# A nanobody against a DUF2007 domain

An isoleucine on a β-strand, with its backbone open to hydrogen bonding and charged residues nearby, marked this site on a DUF2007 domain-containing protein from Bacteroidota. The sequence used may be one domain of that protein. All structures and binding effects here were predicted by computation, and none was measured.

Target sequence: MENDWKRIKIFTNAIEAEIVKQMLEENGIPAVVLNKQDSSYLFGKIELYVNENAIEIAERLIEEAEGDR

Starting nanobody (VHH): QVQLQESGGGLVQAGGSLRLSCAASGRTIRRKDMGWFRQAPGKEREFVAAIRSSDGNTYDADSVKGRFAISRDNAKNTVYLQMNSLKPEDTAVYYCAASMSDLPLTDPDDVLYWGQGTQVTVSS

In silico complex, binder last:
Amino acid sequence: MENDWKRIKIFTNAIEAEIVKQMLEENGIPAVVLNKQDSSYLFGKIELYVNENAIEIAERLIEEAEGDR
Amino acid sequence: QVQLQESGGGLVQAGGSLRLSCAASGRTIRRKDMGWFRQAPGKEREFVAAIRSSDGNTYDADSVKGRFAISRDNAKNTVYLQMNSLKPEDTAVYYCAASMSDLPLTDPDDVLYWGQGTQVTVSS
Repeated sequence: MENDWKRIKIFTNAIEAEIVKQMLEENGIPAVVLNKQDSSYLFGKIELYVNENAIEIAERLIEEAEGDR
Repeated sequence: QVQLQESGGGLVQAGGSLRLSCAASGRTIRRKDMGWFRQAPGKEREFVAAIRSSDGNTYDADSVKGRFAISRDNAKNTVYLQMNSLKPEDTAVYYCAASMSDLPLTDPDDVLYWGQGTQVTVSS
């Protein structure tokens, strides 16, 4: 039974956020993308959430994907 | 998890200078956006300065522009805030902050990790 979802990264590109979400899920980590961008504005936030018990693992995977890709 | 610990706060005369340090432990801050916020009694926590991980660009609140400078030393896993020409209205608890974000860390709601704070008191 999961307690809390925590935001671990903010994106400006929805495609990039979805790619990262898929990578986490391929590694067994459920993830949710919340797109707060408004089509009436040029900017907004796209937020990635994971369960709090997976934060450390998810951050490591994201950092590895960003570092040497 | 990242743990952030500020140091360097204290009592200083108006017109003086102070350098705050924020030592990070647990994980490297190399890929994290870092910033400083402050909170005076009875007020909301407000943005002071930020430094982007992607390009090293810095951002300053209008109230401190030209007086404060944020910097980063990734080898020491530390962020600094150089505060010059201090004024009594700079009196506050100063917080180090970190995020993983494509945006500059200027909104306290975007902060992923907070430090515990260090008191800065500027006397007239």

Residues are numbered sequentially along each chain, without an antibody numbering scheme.

In the starting model, the binder's CDR3 lay along the target strand from R7 to F11, and its M100 and D102 paired backbone to backbone with that isoleucine, I10. The binder's D107 and D110 formed salt bridges with the target's loop residue K45. CDR1 faced an acidic target helix, where the binder's R27 and K32 paired with E63. At each step, a script applied one or more mutations to the current lead, the best design so far.

## Between the strand and the helix

Step 1 combined R31G in CDR1 with M100W in CDR3, and the pair was expected to help. R31 had rested against the target's E63 and G67, whereas glycine made no steady contact. Tryptophan kept methionine's packing on the target's K9, E59 and I62 and its backbone bond with I10, and also reached E63. A broad ring can cover both an isoleucine and the aliphatic stems of charged residues. The binder's D102 lost its hold on I10, F11 and the T12 backbone, but this variant became the current lead.

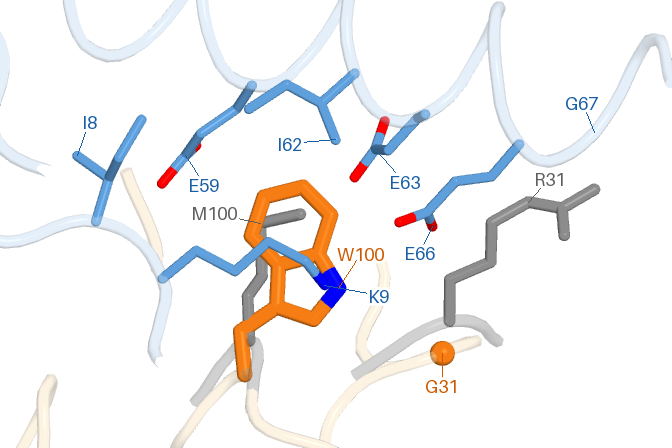
M100W and R31G near the target's K9, E59, I62, E63 and G67, with old side chains in gray, new ones in orange and target residues in blue. These views use one predicted model apiece and draw its polar contacts as dashes; the text follows the consensus of the predictions, so the two can differ.

Step 2 made three CDR3 mutations, S99Y, W100F and Y113H, which were computed to be strongly unfavorable. In the lead, S99 had grazed the target's I10, W100 had spanned strand and helix, and Y113 had hydrogen-bonded to the target's E59. The variant could not be placed reliably, so the cost could not be traced to any one change.

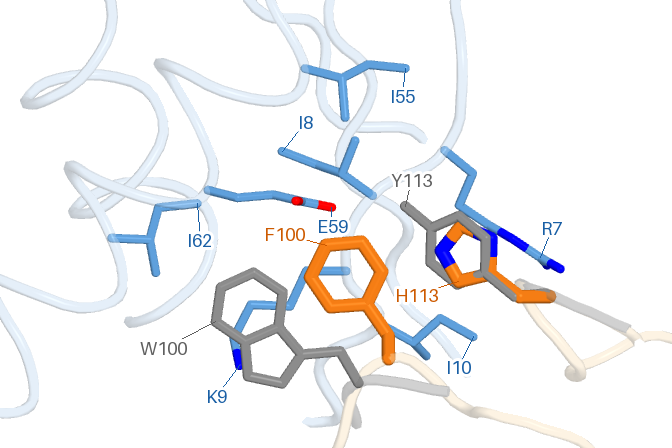
W100F and Y113H laid onto the earlier design's pose, with the target's K9, I10, E59 and I62.

In step 3, the reversion W100M was expected to hurt. Methionine still touched the target's K9, E59 and I62 but fell short of E63. The binder's D102 regained I10 and F11, while V111 and L112 lost contacts with the target's R7. Because G31 stayed in place, this comparison supported a benefit from tryptophan itself, perhaps through its longer reach.

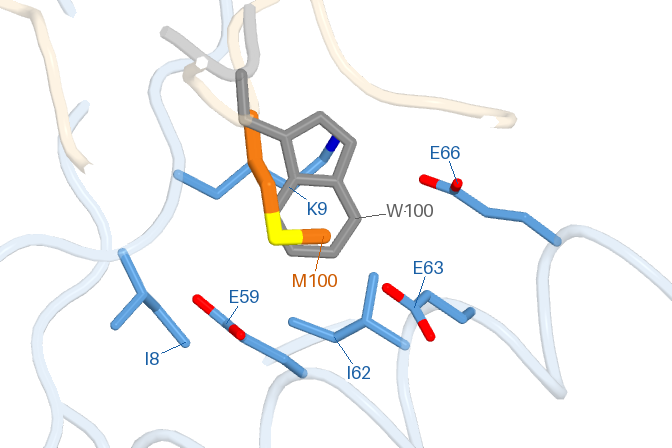
W100M beside the target's K9, E59, I62 and E63.

W100L, in step 4, was computed to be highly unfavorable. No dependable binding mode emerged to replace tryptophan's contacts with strand and helix. Leucine is shorter than methionine and branched, so it may have fitted the space poorly; hydrophobicity alone was evidently not enough.

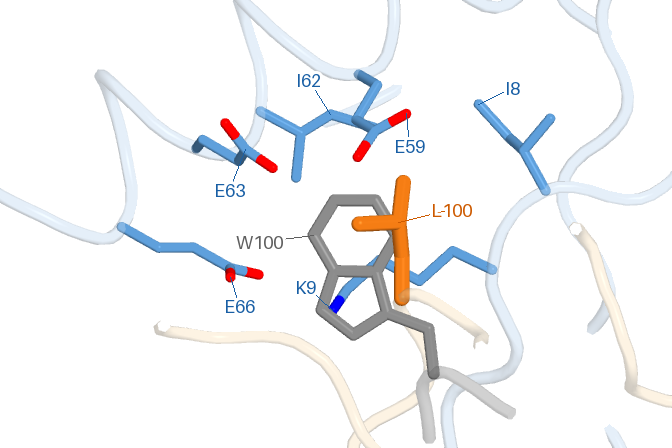
W100L with the target's K9, E59, I62 and E63.

Step 5 tried W100H, which was expected to hurt. Histidine retained the backbone bond with the target's I10 and the packing on K9, and formed hydrogen bonds to K9 and E66. It gave up E59, I62 and E63. In this background, the polar bonds apparently did not repay the lost packing, and the lead kept W100.

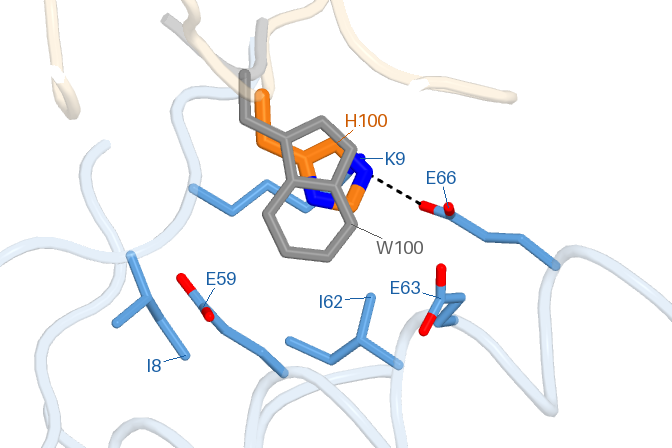
W100H among the target's K9, I62, E63 and E66.

## Along I10 and T12

Step 6 brought G31H and D33N into CDR1 and S99L into CDR3, a set computed to be favorable. Positions 31 and 33 had no steady target contact before or after. L99 packed against the target's I10, which serine had only brushed, a natural match of aliphatic side chains. The binder's S101 also gained a hydrogen bond to the I10 backbone, and L103 settled against K45. Leucine offered the most visible explanation, though it was not tested alone. All three mutations were carried forward.

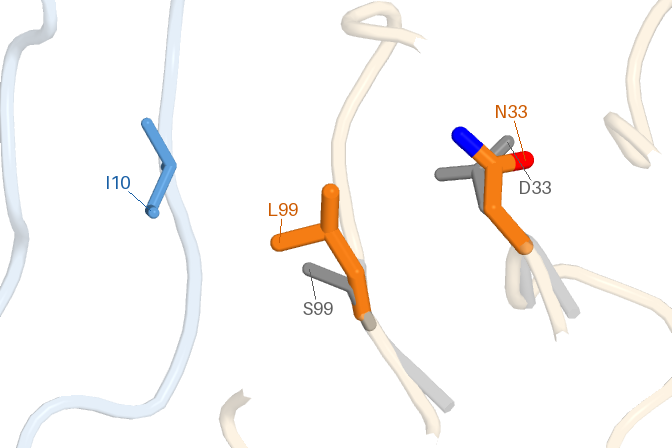
S99L and D33N, with the target's I10.

L99D and W100M together, in step 7, were expected to hurt. Aspartate lost the target's I10, a poor partner for a charge, and methionine again missed E63. New salt bridges, from the binder's K32 to E59 and D102 to K9, came with lost contacts at I10, K45 and R7. Since W100M had already been unfavorable alone, the share due to L99D remained uncertain.

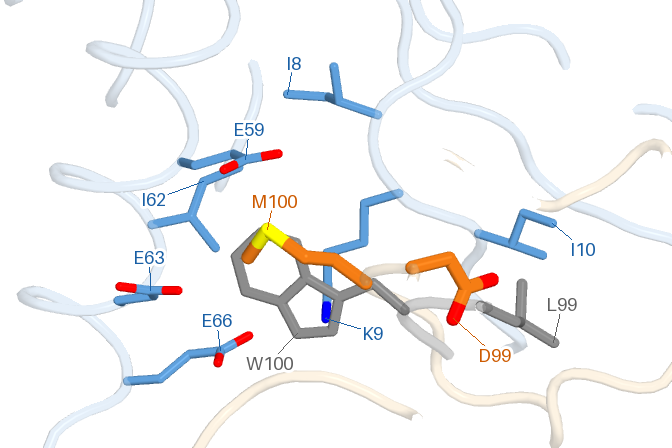
W100M and L99D near the target's K9, I10, I62 and E63.

For D102L in step 8, the computed effect was severely unfavorable. The binder's D102 had only skimmed the target's I10 and T12, yet the leucine variant had no trustworthy placement. Those sparse contacts did not explain the result. Aspartate may have helped shape CDR3.

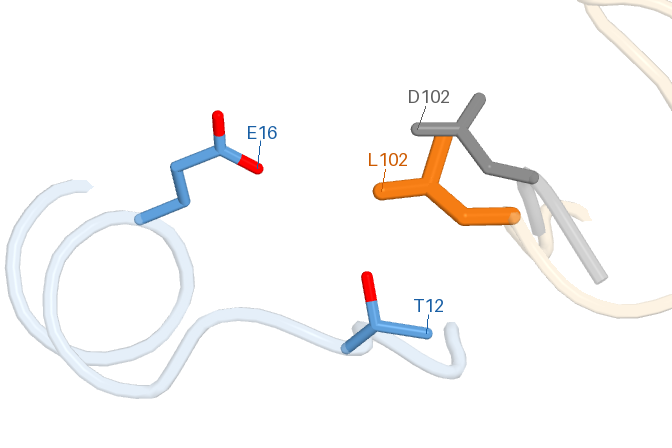
D102L beside the target's T12 and E16.

Step 9, L103G, was also expected to hurt. Leucine had lain against the target's T12 and K45, while glycine barely reached T12. The binder's D102 moved onto I10 and F11, bringing its charge near the acidic E16, and L99, S101 and V111 lost contacts along the strand. The leucine side chain may therefore have steadied the loop as well as covering the target.

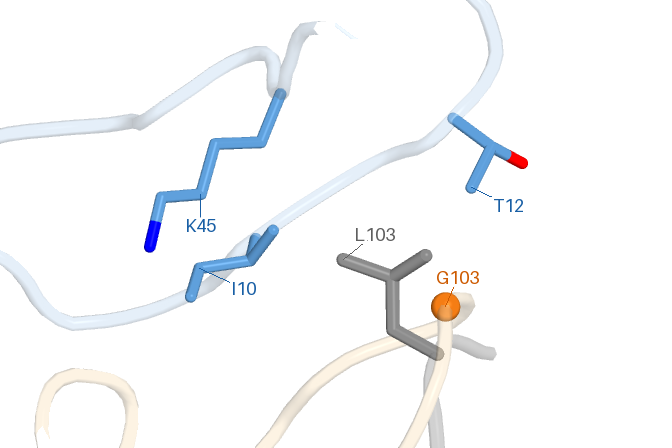
L103G with the target's I10, T12 and K45.

Step 10 joined D102Y, D110N and L112M, and was computed to be very unfavorable. It altered the binder's light touch on I10 and T12, removed the charge with which D110 paired with K45, and replaced the leucine lying on R7 and I8. With no credible model of the complex, these effects could not be separated.

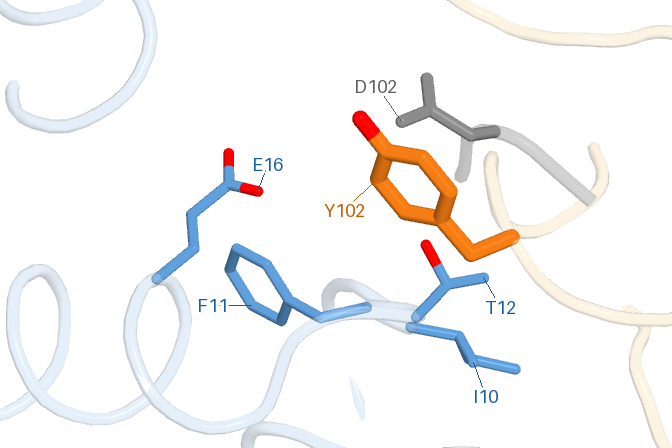
D102Y laid onto the earlier design's pose, near the target's I10, F11, T12 and E16.

## The helix at E59

K32Y, the sole mutation in step 11, was expected to help. By then, the binder's K32 made only glancing contact with the target's E63. Tyrosine hydrogen-bonded to E59, and the binder's R27 gained packing on the same glutamate. A rigid ring bearing a hydroxyl plausibly suited this acidic surface better than a loosely engaged lysine. Y32 joined the current lead.

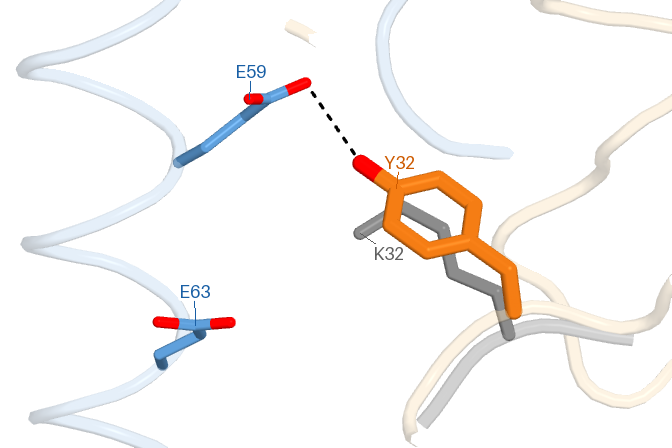
K32Y next to the target's E59 and E63.

## CDR3 at R7 and K45

Step 12 combined D102G, D107N and Y113P, and was expected to hurt badly. D102 had sat lightly by the target's I10 and T12, D107 had formed a salt bridge with K45, and Y113 had bonded to E59. The variant yielded no reliable complex. Losing a charge and a hydroxyl could have contributed, as could the backbone effects of glycine and proline.

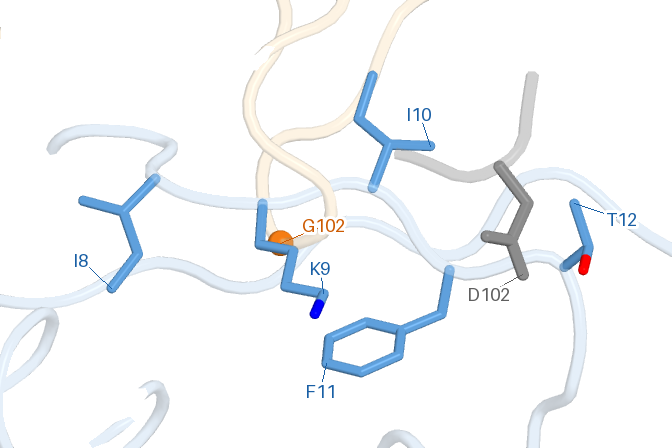
D102G laid onto the earlier design's pose, with the target's I10, F11 and T12.

L112R, in step 13, was computed to be sharply unfavorable. Leucine had covered the target's R7 and I8; arginine left both and lay against I55. The binder's Q1 lost I55 and E59, and S101 lost its bond to the I10 backbone, although D102 gained bonds to I10 and T12. A positive charge was probably unwelcome beside R7, where leucine had supplied nonpolar packing.

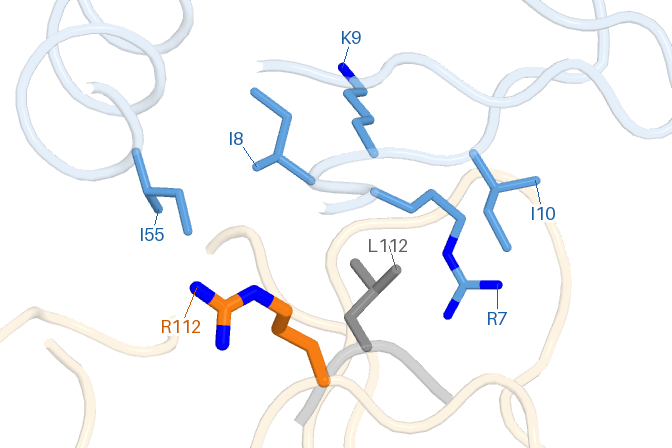
L112R among the target's R7, I8 and I55.

Step 14, D110M, was expected to hurt greatly. The binder's aspartate had packed on the target's I10 and K45 and formed a salt bridge with that lysine. Methionine could not offer this pairing, and its variant found no convincing position on the target. As a single mutation, it suggested that the small acidic side chain mattered here.

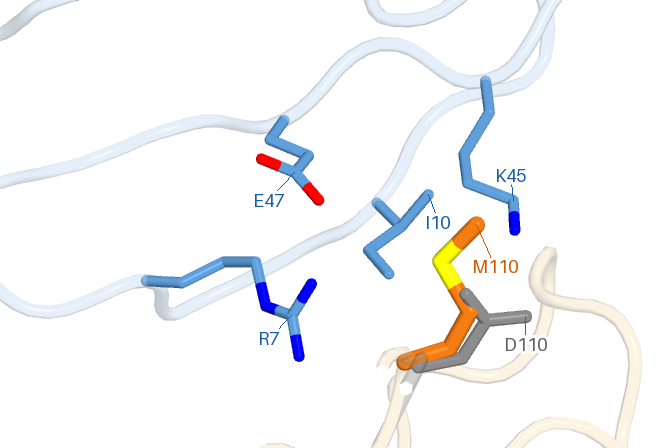
D110M laid onto the earlier design's pose, near the target's R7, I10 and K45.

## Around E66, R69 and K45

Step 15 introduced R30S, W100H and L103I, together computed to be favorable. In CDR1, R30 had made no steady contact, and serine just reached the target's R69. H100 again traded packing on E59, I62 and E63 for hydrogen bonds to K9 and E66. I103 only brushed I10, T12 and K45, where leucine had packed on the latter two. Meanwhile the binder's H31, previously idle, bonded to the target's E66 and the G67 backbone and rested on R69, while R27 lost a salt bridge with E59.

W100H had been unfavorable in step 5, when position 31 was glycine. The smaller ring may now have let H31 approach the helix, or removing R30 may have eased repulsion near R69. No variant separated these possibilities, and all three mutations entered the lead.

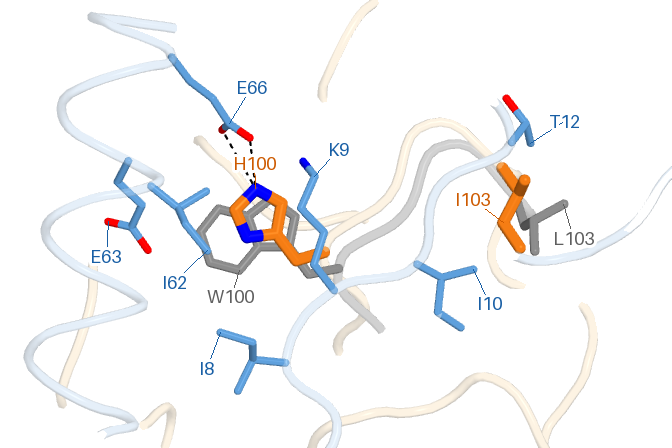
W100H and L103I with the target's K9, I10, T12 and E66.

The combination of S53Q, D110P and Y113D in step 16 was expected to hurt substantially. The binder's S53, in CDR2, had hydrogen-bonded to the target's R69, D110 had paired with K45, and Y113 had bonded to E59. No pose could be assigned with confidence. Proline removed a charge and aspartate put one near a glutamate, but neither could be singled out.

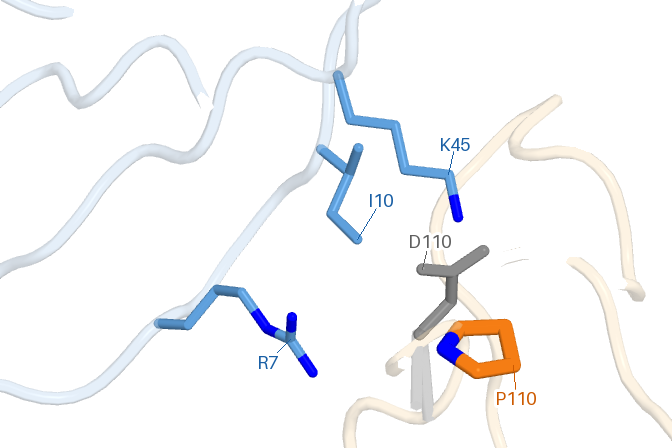
D110P laid onto the earlier design's pose, beside the target's R7, I10 and K45.

## The complex as a whole

The best design came from step 15. It had a confidently modelled interface and was computed to be far more favorable than the start. It carried R30S, R31H, K32Y, D33N, S99L, M100H and L103I, although Y32's bond to E59 was no longer among its steady contacts.

Final sequence: QVQLQESGGGLVQAGGSLRLSCAASGRTISHYNMGWFRQAPGKEREFVAAIRSSDGNTYDADSVKGRFAISRDNAKNTVYLQMNSLKPEDTAVYYCAALHSDIPLTDPDDVLYWGQGTQVTVSS

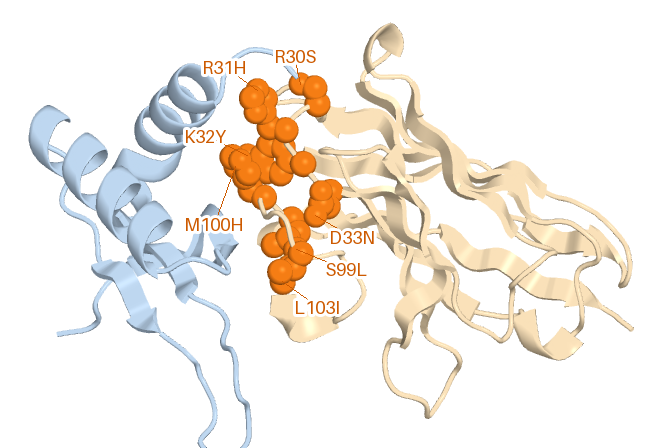
The whole final complex, with the target in pale blue, the binder in pale orange and side chains that differ from the start as orange spheres.

## What the predictions favored

The predictions favored a CDR3 held along the target strand, with binder positions 100 and 101 bonded to the I10 backbone and the backbones of 109 and 111 bonded to R7. Nonpolar side chains suited its flanks: leucine at 99 against I10, leucine or isoleucine at 103 near T12, and leucine at 112 over R7 and I8. The target's K45 was well served by the binder's D107 and D110, with the more direct evidence for D110.

Binder position 100 favored tryptophan for packing, or histidine for bonds to K9 and E66 in a design that also had S30, H31 and I103. The target's helix and following loop accepted hydrogen-bonding and basic partners: Y113 and, when introduced, Y32 at E59, R27 at E63, H31 at E66 and G67, and S53 at R69.

The clearest binder changes to avoid were leucine at 100, glycine at 103, methionine at 110 and arginine at 112. D102 was also worth keeping despite its few contacts and the nearby E16, since every variant that replaced it was computed to be strongly unfavorable, although only D102L was tested alone.